# Designing a minibinder against ArcA

The target is the response regulatory domain of the aerobic respiration control protein ArcA from Escherichia coli.

Target sequence: HILIVEDELVTRNTLKSIFEAEGYDVFEATDGAEMHQILSEYDINLVIMDINLPGKNGLLLARELREQANVALMFLTGRDNEVDKILGLEIGADDYITKPFNPRELTIRARNLL

Starting binder sequence: SKTDVMYGVHVAYEEAKYLTRQYIKDEAIKEEVLRKARKIFNKYARKVMKEDDYDKQVEYLEKAVAQFLKVYEEGLRAQ

Predicted complex (target, then binder):
């Protein structure tokens, strides 16, 4: 089971389409409240989270995730945001990928974390 | 496949945001172009997801790019 935490419709649906084509069960959340609800209801193996979510900071949500569940975490980062990449590593994310993502790289990195 | 076209929409939208942020310097115009880009790409992403015909899916991607370029060029000229 993979949970995608992303507010942008294009990105979220593209990720969903890629992972469903690979045979994964995909859950979606657009914010932290939806993320927490899904984590409480389902056994999630990997969370893919946009570091830049509206409202609550994605880094803060990652910290909350660590308190709620023992799951692998991959951040999505912006093309030109090295600071977000470094901060993601400091929080202890298991991996990251830069948008726009390569579908093959994405699925390989996800598989390595599962 | 639909996944391939959705990936194309993702890449085009990320490029649209990058071009806007890099080349539109007026903050108010930049924000308006980014807002319009989001609406355009969301509209056509929904159309791609609902469409089963590959050629029509590709047409939707092409329409999204064309509509964005018009908005982007207007923004460049306005600054």
């Amino acid at each position: 089971h993979i949970l995608i935490v992303e507010d942008e419709l294009v990105t979220r649906n593209t990720l969903k389409s890629i992972f469903e084509a690979e045979g994964y069960d995909v859950f979606e959340a657009t914010d932290g409240a939806e993320m927490h609800q899904i984590l409480s209801e389902y056994d999630i193996n990997l969370v893919i989270m946009d570091i830049n979510l509206p409202g609550k900071n994605g880094l803060l949500l990652a910290r909350e995730l660590r308190e709620q569940a023992n799951v692998a975490l991959m951040f999505l980062t912006g093309r030109d945001n090295e600071v977000d990449k470094i901060l993601g590593l400091e929080i202890g994310a298991d991996d990251y990928i830069t948008k726009p993502f390569n579908p093959r790289e994405l699925t390989i990195r996800a598989r390595n974390l599962l | 496949s639909k996944t391939d076209v959705m990936y194309g929409v993702h890449v085009a939208y990320e490029e649209a945001k990058y071009l806007t942020r890099q080349y539109i310097k007026d903050e108010a115009i930049k924000e308006e172009v980014l807002r319009k880009a989001r609406k355009i790409f969301n509209k056509y992403a929904r159309k791609v997801m609902k469409e089963d015909d590959y050629d029509k899916q590709v047409e939707y991607l092409e329409k999204a790019v064309a509509q964005f370029l018009k908005v982007y060029e207007e923004g460049l000229r306005a600054q």

All structures, and all gains or losses in binding, are computed predictions rather than measurements.

## Helices 1 and 2 across the target surface

The first variant changes binder helix 1 with V11->W and E15->Y. V11 only grazes target P100, while E15 forms a salt bridge with target R79. The result is a large predicted loss, so the starting design remains the parent, the best design so far. The variant cannot be placed on the target with confidence. Crowding by tryptophan or removal of the charge pair could be responsible.

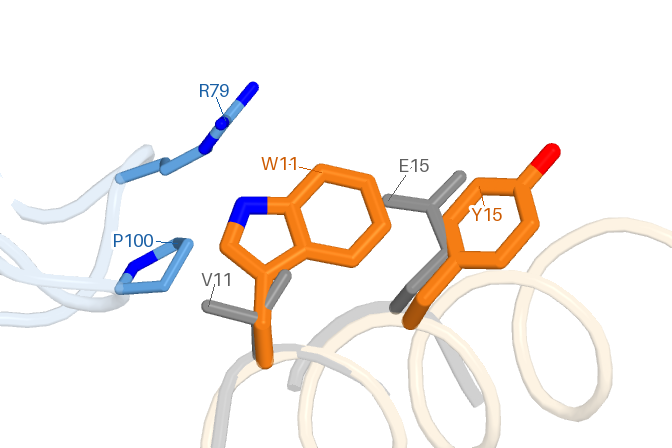
V11->W and E15->Y near target R79 and P100, with old side chains in gray, new ones in orange and target residues in blue. In every panel, a dashed line is a polar contact in that particular model; the discussion ignores those that don't recur across predictions.

On binder helix 2, M49->F replaces a methionine that rests against target N13. This variant is inferior to the parent by the score. No reliable bound arrangement emerges; perhaps a rigid ring fits poorly where flexible methionine can adapt.

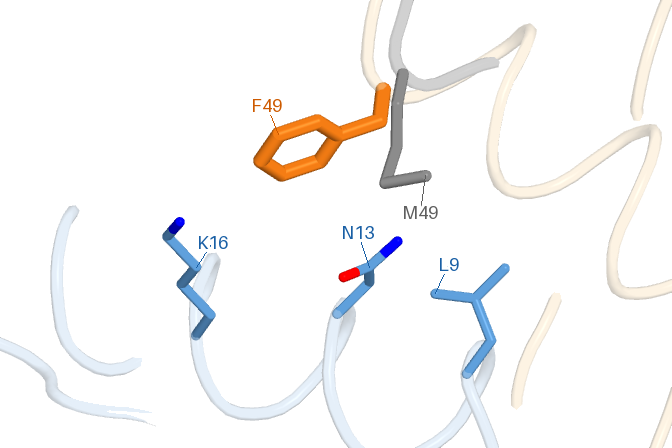
M49->F beside target L9, N13 and K16.

One turn earlier, A45->F enlarges an alanine that scarcely reaches target L9 and V10. It brings a large predicted gain and becomes the parent. F45 lies against target L9, V10 and N13, probably filling a gap and burying hydrophobic surface. Contacts also appear between binder M6 and target S17, binder Y7 and target F101, and binder N42 and target L9, suggesting that both helices seat more closely.

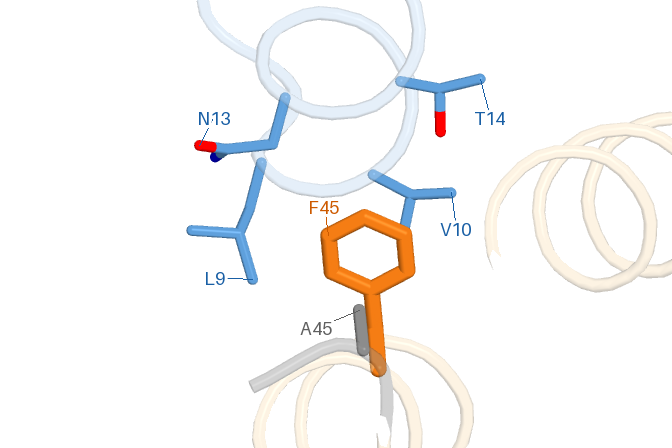
A45->F with target L9, V10, N13 and T14.

The next variant combines M6->S, R38->Y and N42->Y. In the parent, M6 touches target N13 and S17 and shares a backbone hydrogen bond with target T14; R38 forms a salt bridge with target E8, and N42 contacts target L9. The combination is far inferior by the score and yields no trustworthy complex. Lost packing, lost charge and the added rings are all possible causes.

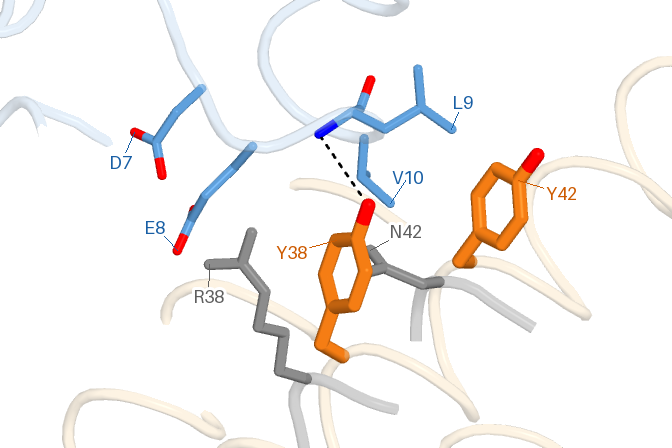
N42->Y and R38->Y near target D7, E8, L9 and V10.

M6->N and R38->K again alter the methionine lying along target N13, T14 and S17 and the arginine paired with target E8. A large predicted loss follows, with the binder's placement uncertain. Lysine keeps the positive charge, so charge at position 38 is not enough; methionine's nonpolar length or arginine's hydrogen bonding may be what is missing.

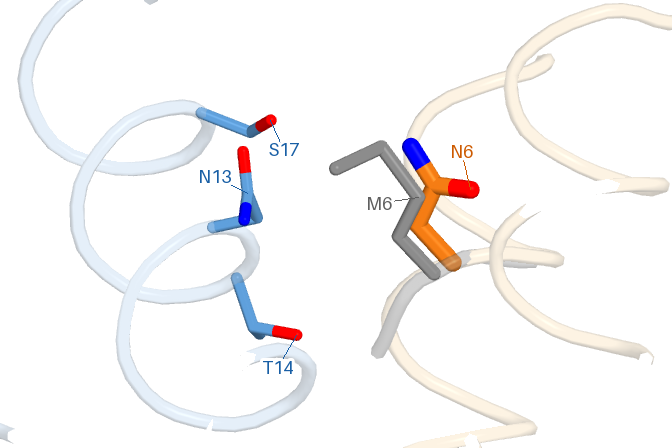
M6->N beside target N13, T14 and S17.

F41->M, N42->D and A66->E are tried together. F41 brushes target V10, N42 rests on target L9, and A66, on binder helix 3, has no lasting target contact. The variant is slightly superior by the score, and all three changes are carried forward. M41 and D42 touch the target only lightly. Binder R38 gains a hydrogen bond to the backbone of target D7 and packing against target E8, but binder Y13 loses target V10 and binder E14 approaches the like charge of target E8. These shifts may nearly cancel, and no single change can be credited.

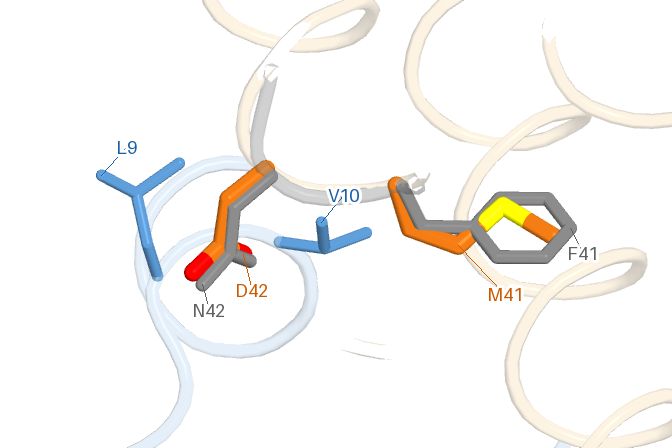
N42->D and F41->M with target L9 and V10.

## Around target L9, V10 and the K99 to F101 loop

H10->F is paired with Q22->E. Binder H10 nestles against target T14, K99, P100 and F101 and hydrogen bonds to the F101 backbone; Q22 makes no persistent contact. The pair gives a predicted loss. F10 keeps that packing and adds target V10 and T11, but it cannot form the hydrogen bond, and binder T3 and M6 lose some contacts. The polar bond may be worth more than extra packing, although Q22->E could also contribute.

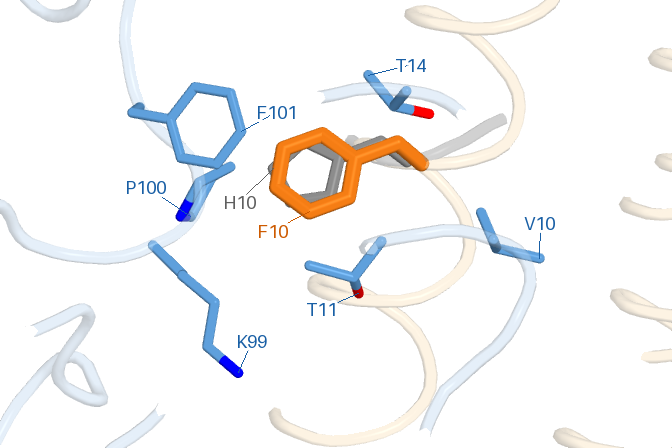
H10->F among target V10, T11, T14, K99, P100 and F101.

Another variant carries R46->L, Q57->M and L69->E. R46 leans on target L9, whereas Q57 and L69 sit on helix 3 without stable target contacts. It is far inferior by the score, and no dependable binding mode is found. One possibility is that a charge in place of L69 disturbs the packing between the binder's own helices.

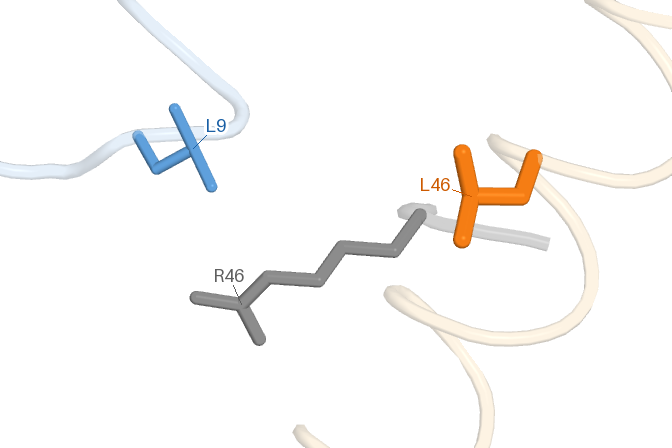
R46->L next to target L9.

V9->F and Q67->E change a valine packed against target V10 and a helix 3 glutamine that does not engage the target. This is a predicted gain, and the variant becomes the parent. F9 only skims target V10, while binder D42 now settles against target L9. The contacts do not readily explain the gain. The ring might brace the binder internally, but its effect is not separated from that of E67.

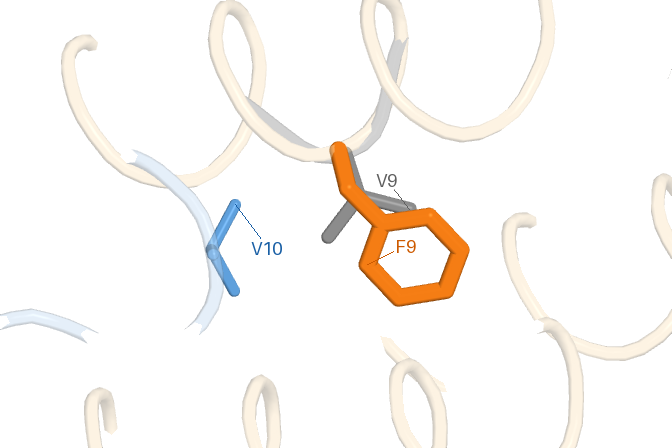
V9->F next to target V10.

R46->L returns, now with E27->K. R46 contacts target L9, and E27 has no regular partner on the target. Predicted binding is essentially unchanged, and the parent stays. L46 still covers target L9, and binder Y18 picks up target D80. Leucine can apparently stand in for arginine's aliphatic stem, which points toward the helix 3 changes as the cause of the earlier loss with R46->L.

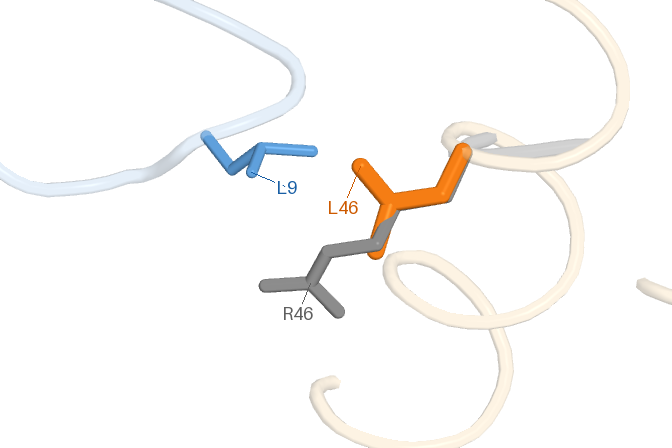
R46->L alongside target L9.

## Along the target helix and its neighboring loops

D4->E, M6->L and Y72->F form the next variant. Of the original residues, only M6 holds the target steadily, at N13, T14 and S17. The predicted loss is large. L6 makes just a glancing contact with target T14, and binder T3 loses its hold on target S17 and I18. Branched leucine may fit poorly in methionine's space and dislodge the start of helix 1, though the other changes could affect the fold.

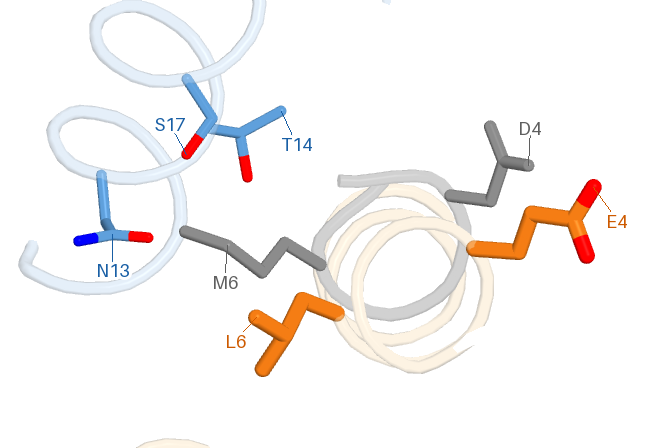
M6->L and D4->E near target N13, T14 and S17.

T3->I, M6->Q and E15->D all lie on helix 1. T3 hydrogen bonds to target S17 and packs against it and I18; M6 spans target N13 to S17; E15 pairs with target R79. The variant is inferior by the score. D15 keeps the salt bridge and Q6 adds hydrogen bonds to target N13 and S17, but I3 retains only packing on S17, and binder H10 loses target T14. New hydrogen bonds may bring little when they merely replace bonds to water.

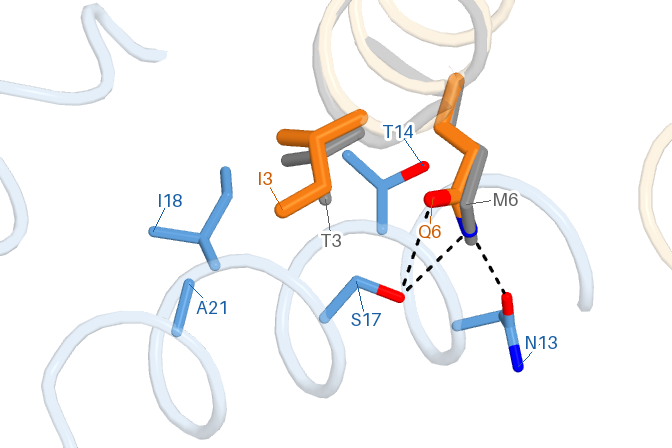
M6->Q and T3->I with target N13, T14, S17, I18 and A21.

F9->M alone replaces the binder ring that lightly touches target V10. It produces a predicted loss. Methionine has the same marginal contact, so the interface offers no clear explanation. Phenylalanine's bulk or rigidity may help support the binder's helices.

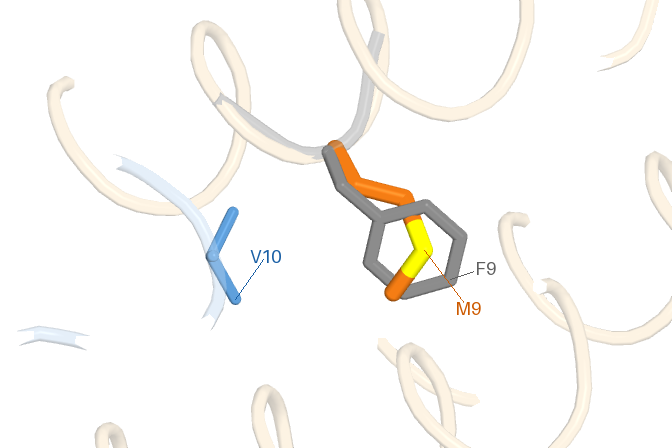
F9->M beside target V10.

R38->K and R46->I alter helix 2. In this parent, R38 forms a salt bridge and a backbone hydrogen bond with target D7 and lies against target E8, while R46 touches target L9. The variant is about level by the score and is not adopted. I46 maintains the contact with target L9, K38 has no steady partner, and binder Y18 and Q22 gain contacts with target D80. Either R38 contributes modestly or the new contacts compensate.

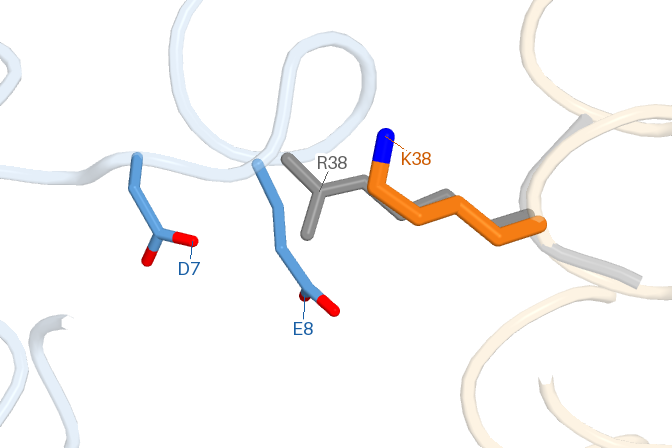
R38->K near target D7 and E8.

Y18->F removes the hydroxyl from a binder ring resting on target R79. There is no appreciable predicted gain or loss, and the parent is retained. F18 keeps the contact, suggesting that the ring provides it with little help from the hydroxyl.

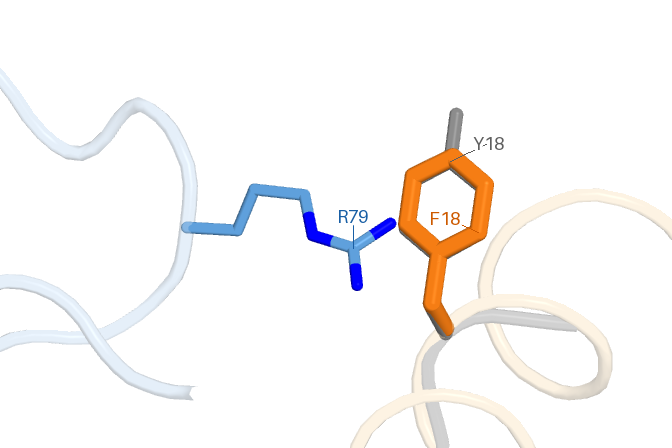
Y18->F beside target R79.

T3->Y exchanges the small residue that hydrogen bonds to target S17 and touches target I18. By the score, the variant is inferior. Y3 touches target S17 without the hydrogen bond and misses I18, while binder M6, Y7 and M49 each lose a contact. Tyrosine also has a hydroxyl, but probably holds it too far out to do threonine's job.

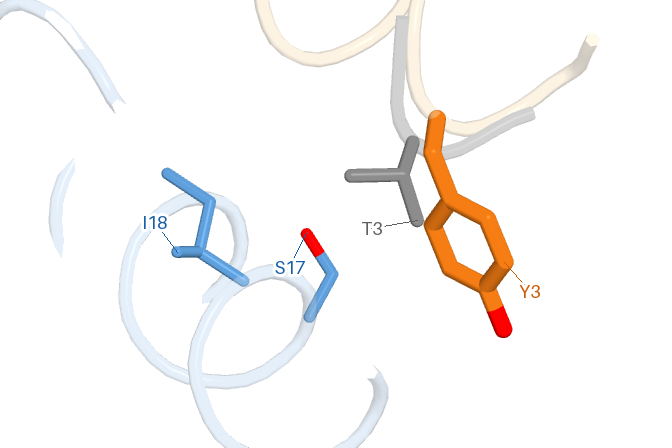
T3->Y with target S17 and I18.

## The surface around target V10, N13 and T14

F9->V and F45->A restore two starting residues. F9 grazes target V10, and F45 covers target L9, V10 and N13. The outcome is a large predicted loss. V9 regains its packing on target V10, but A45 hardly reaches the target, and binder M6, Y7 and D42 lose target S17, F101 and L9, respectively. This mirrors A45->F and supports the idea that the ring at 45 helps seat both helices.

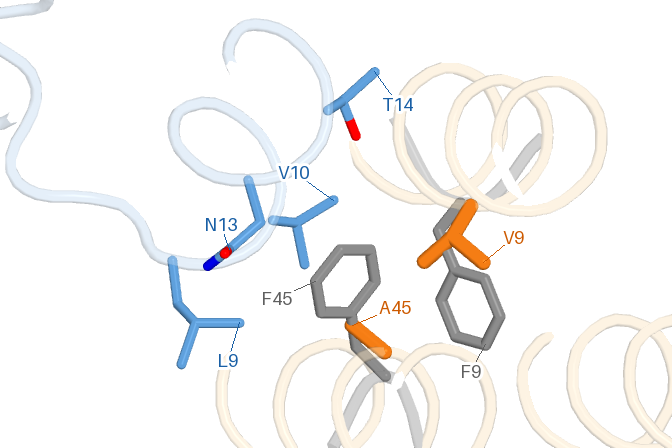
F45->A and F9->V with target L9, V10, N13 and T14.

H10->F is now tried by itself, replacing the histidine that sits between target T14 and the K99 to F101 loop and bonds to the F101 backbone. It is inferior to the parent by the score. F10 preserves the packing and adds target T11, but the hydrogen bond is gone and binder Y7 no longer lies against target F101. Both F10 variants lack this bond, which suggests that histidine's polar ring matters.

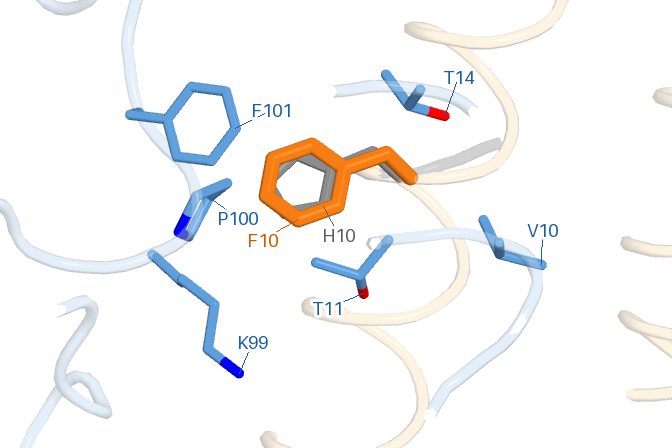
H10->F with target V10, T11, T14, K99, P100 and F101.

M6->S and M49->S shorten two binder methionines that contact target N13, with M6 also reaching target T14 and S17. The variant is far inferior by the score. S6 touches and hydrogen bonds to target T14 only, S49 has no lasting contact, and binder Y7 shifts its packing from target F101 to T14. Serine is probably too short to cover the surface around target N13, although each change's share is unknown.

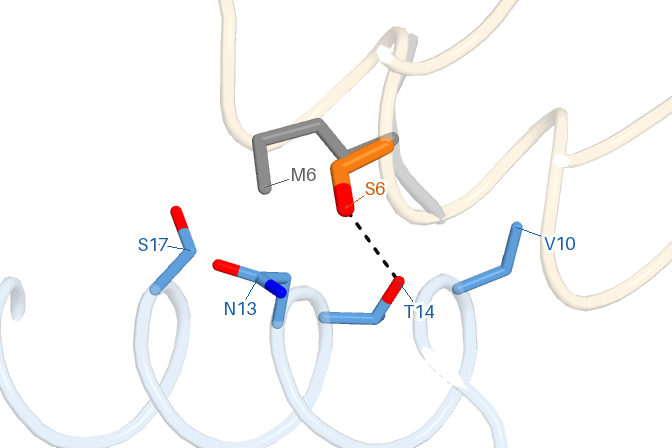
M6->S near target V10, N13, T14 and S17.

## The interface as a whole

The best design is the parent established by V9->F and Q67->E, which also carries F41->M, N42->D, A45->F and A66->E. It is far superior to the starting design by the score, and its interface is predicted with confidence.

Final binder sequence: SKTDVMYGFHVAYEEAKYLTRQYIKDEAIKEEVLRKARKIMDKYFRKVMKEDDYDKQVEYLEKAVEEFLKVYEEGLRAQ

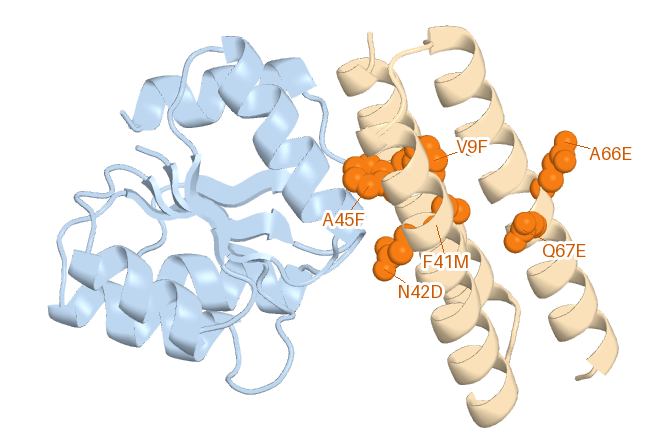
The final complex, with the target in pale blue, the binder in pale orange and side chains that differ from the start as orange spheres.

The predictions favor a binder that covers the target helix from L9 to I18 with well-fitted, mostly nonpolar side chains. The clearest case is phenylalanine at binder position 45, over target L9, V10 and N13. Flexible methionines are favored at binder positions 6 and 49: every variant replacing either shows a predicted loss, although M6 is never changed alone. Phenylalanine is also preferred at binder position 9, perhaps for structural support.

Polar groups are favored where they meet a specific partner: a small threonine at binder position 3 for target S17, and histidine at position 10 for the backbone of target F101. Binder Y7 also bonds to that backbone, binder Y13 and K17 engage target E8, and binder E15 pairs with target R79, but their individual contributions are untested. There is more freedom at binder position 18, which accepts phenylalanine, and, in the combinations tried, at 38 (lysine) and 46 (leucine or isoleucine).

The predictions argue against shrinking binder F45 or the two methionines, placing aromatic rings at positions 3 or 49, and trading the hydrogen bond of H10 for more hydrophobic contact.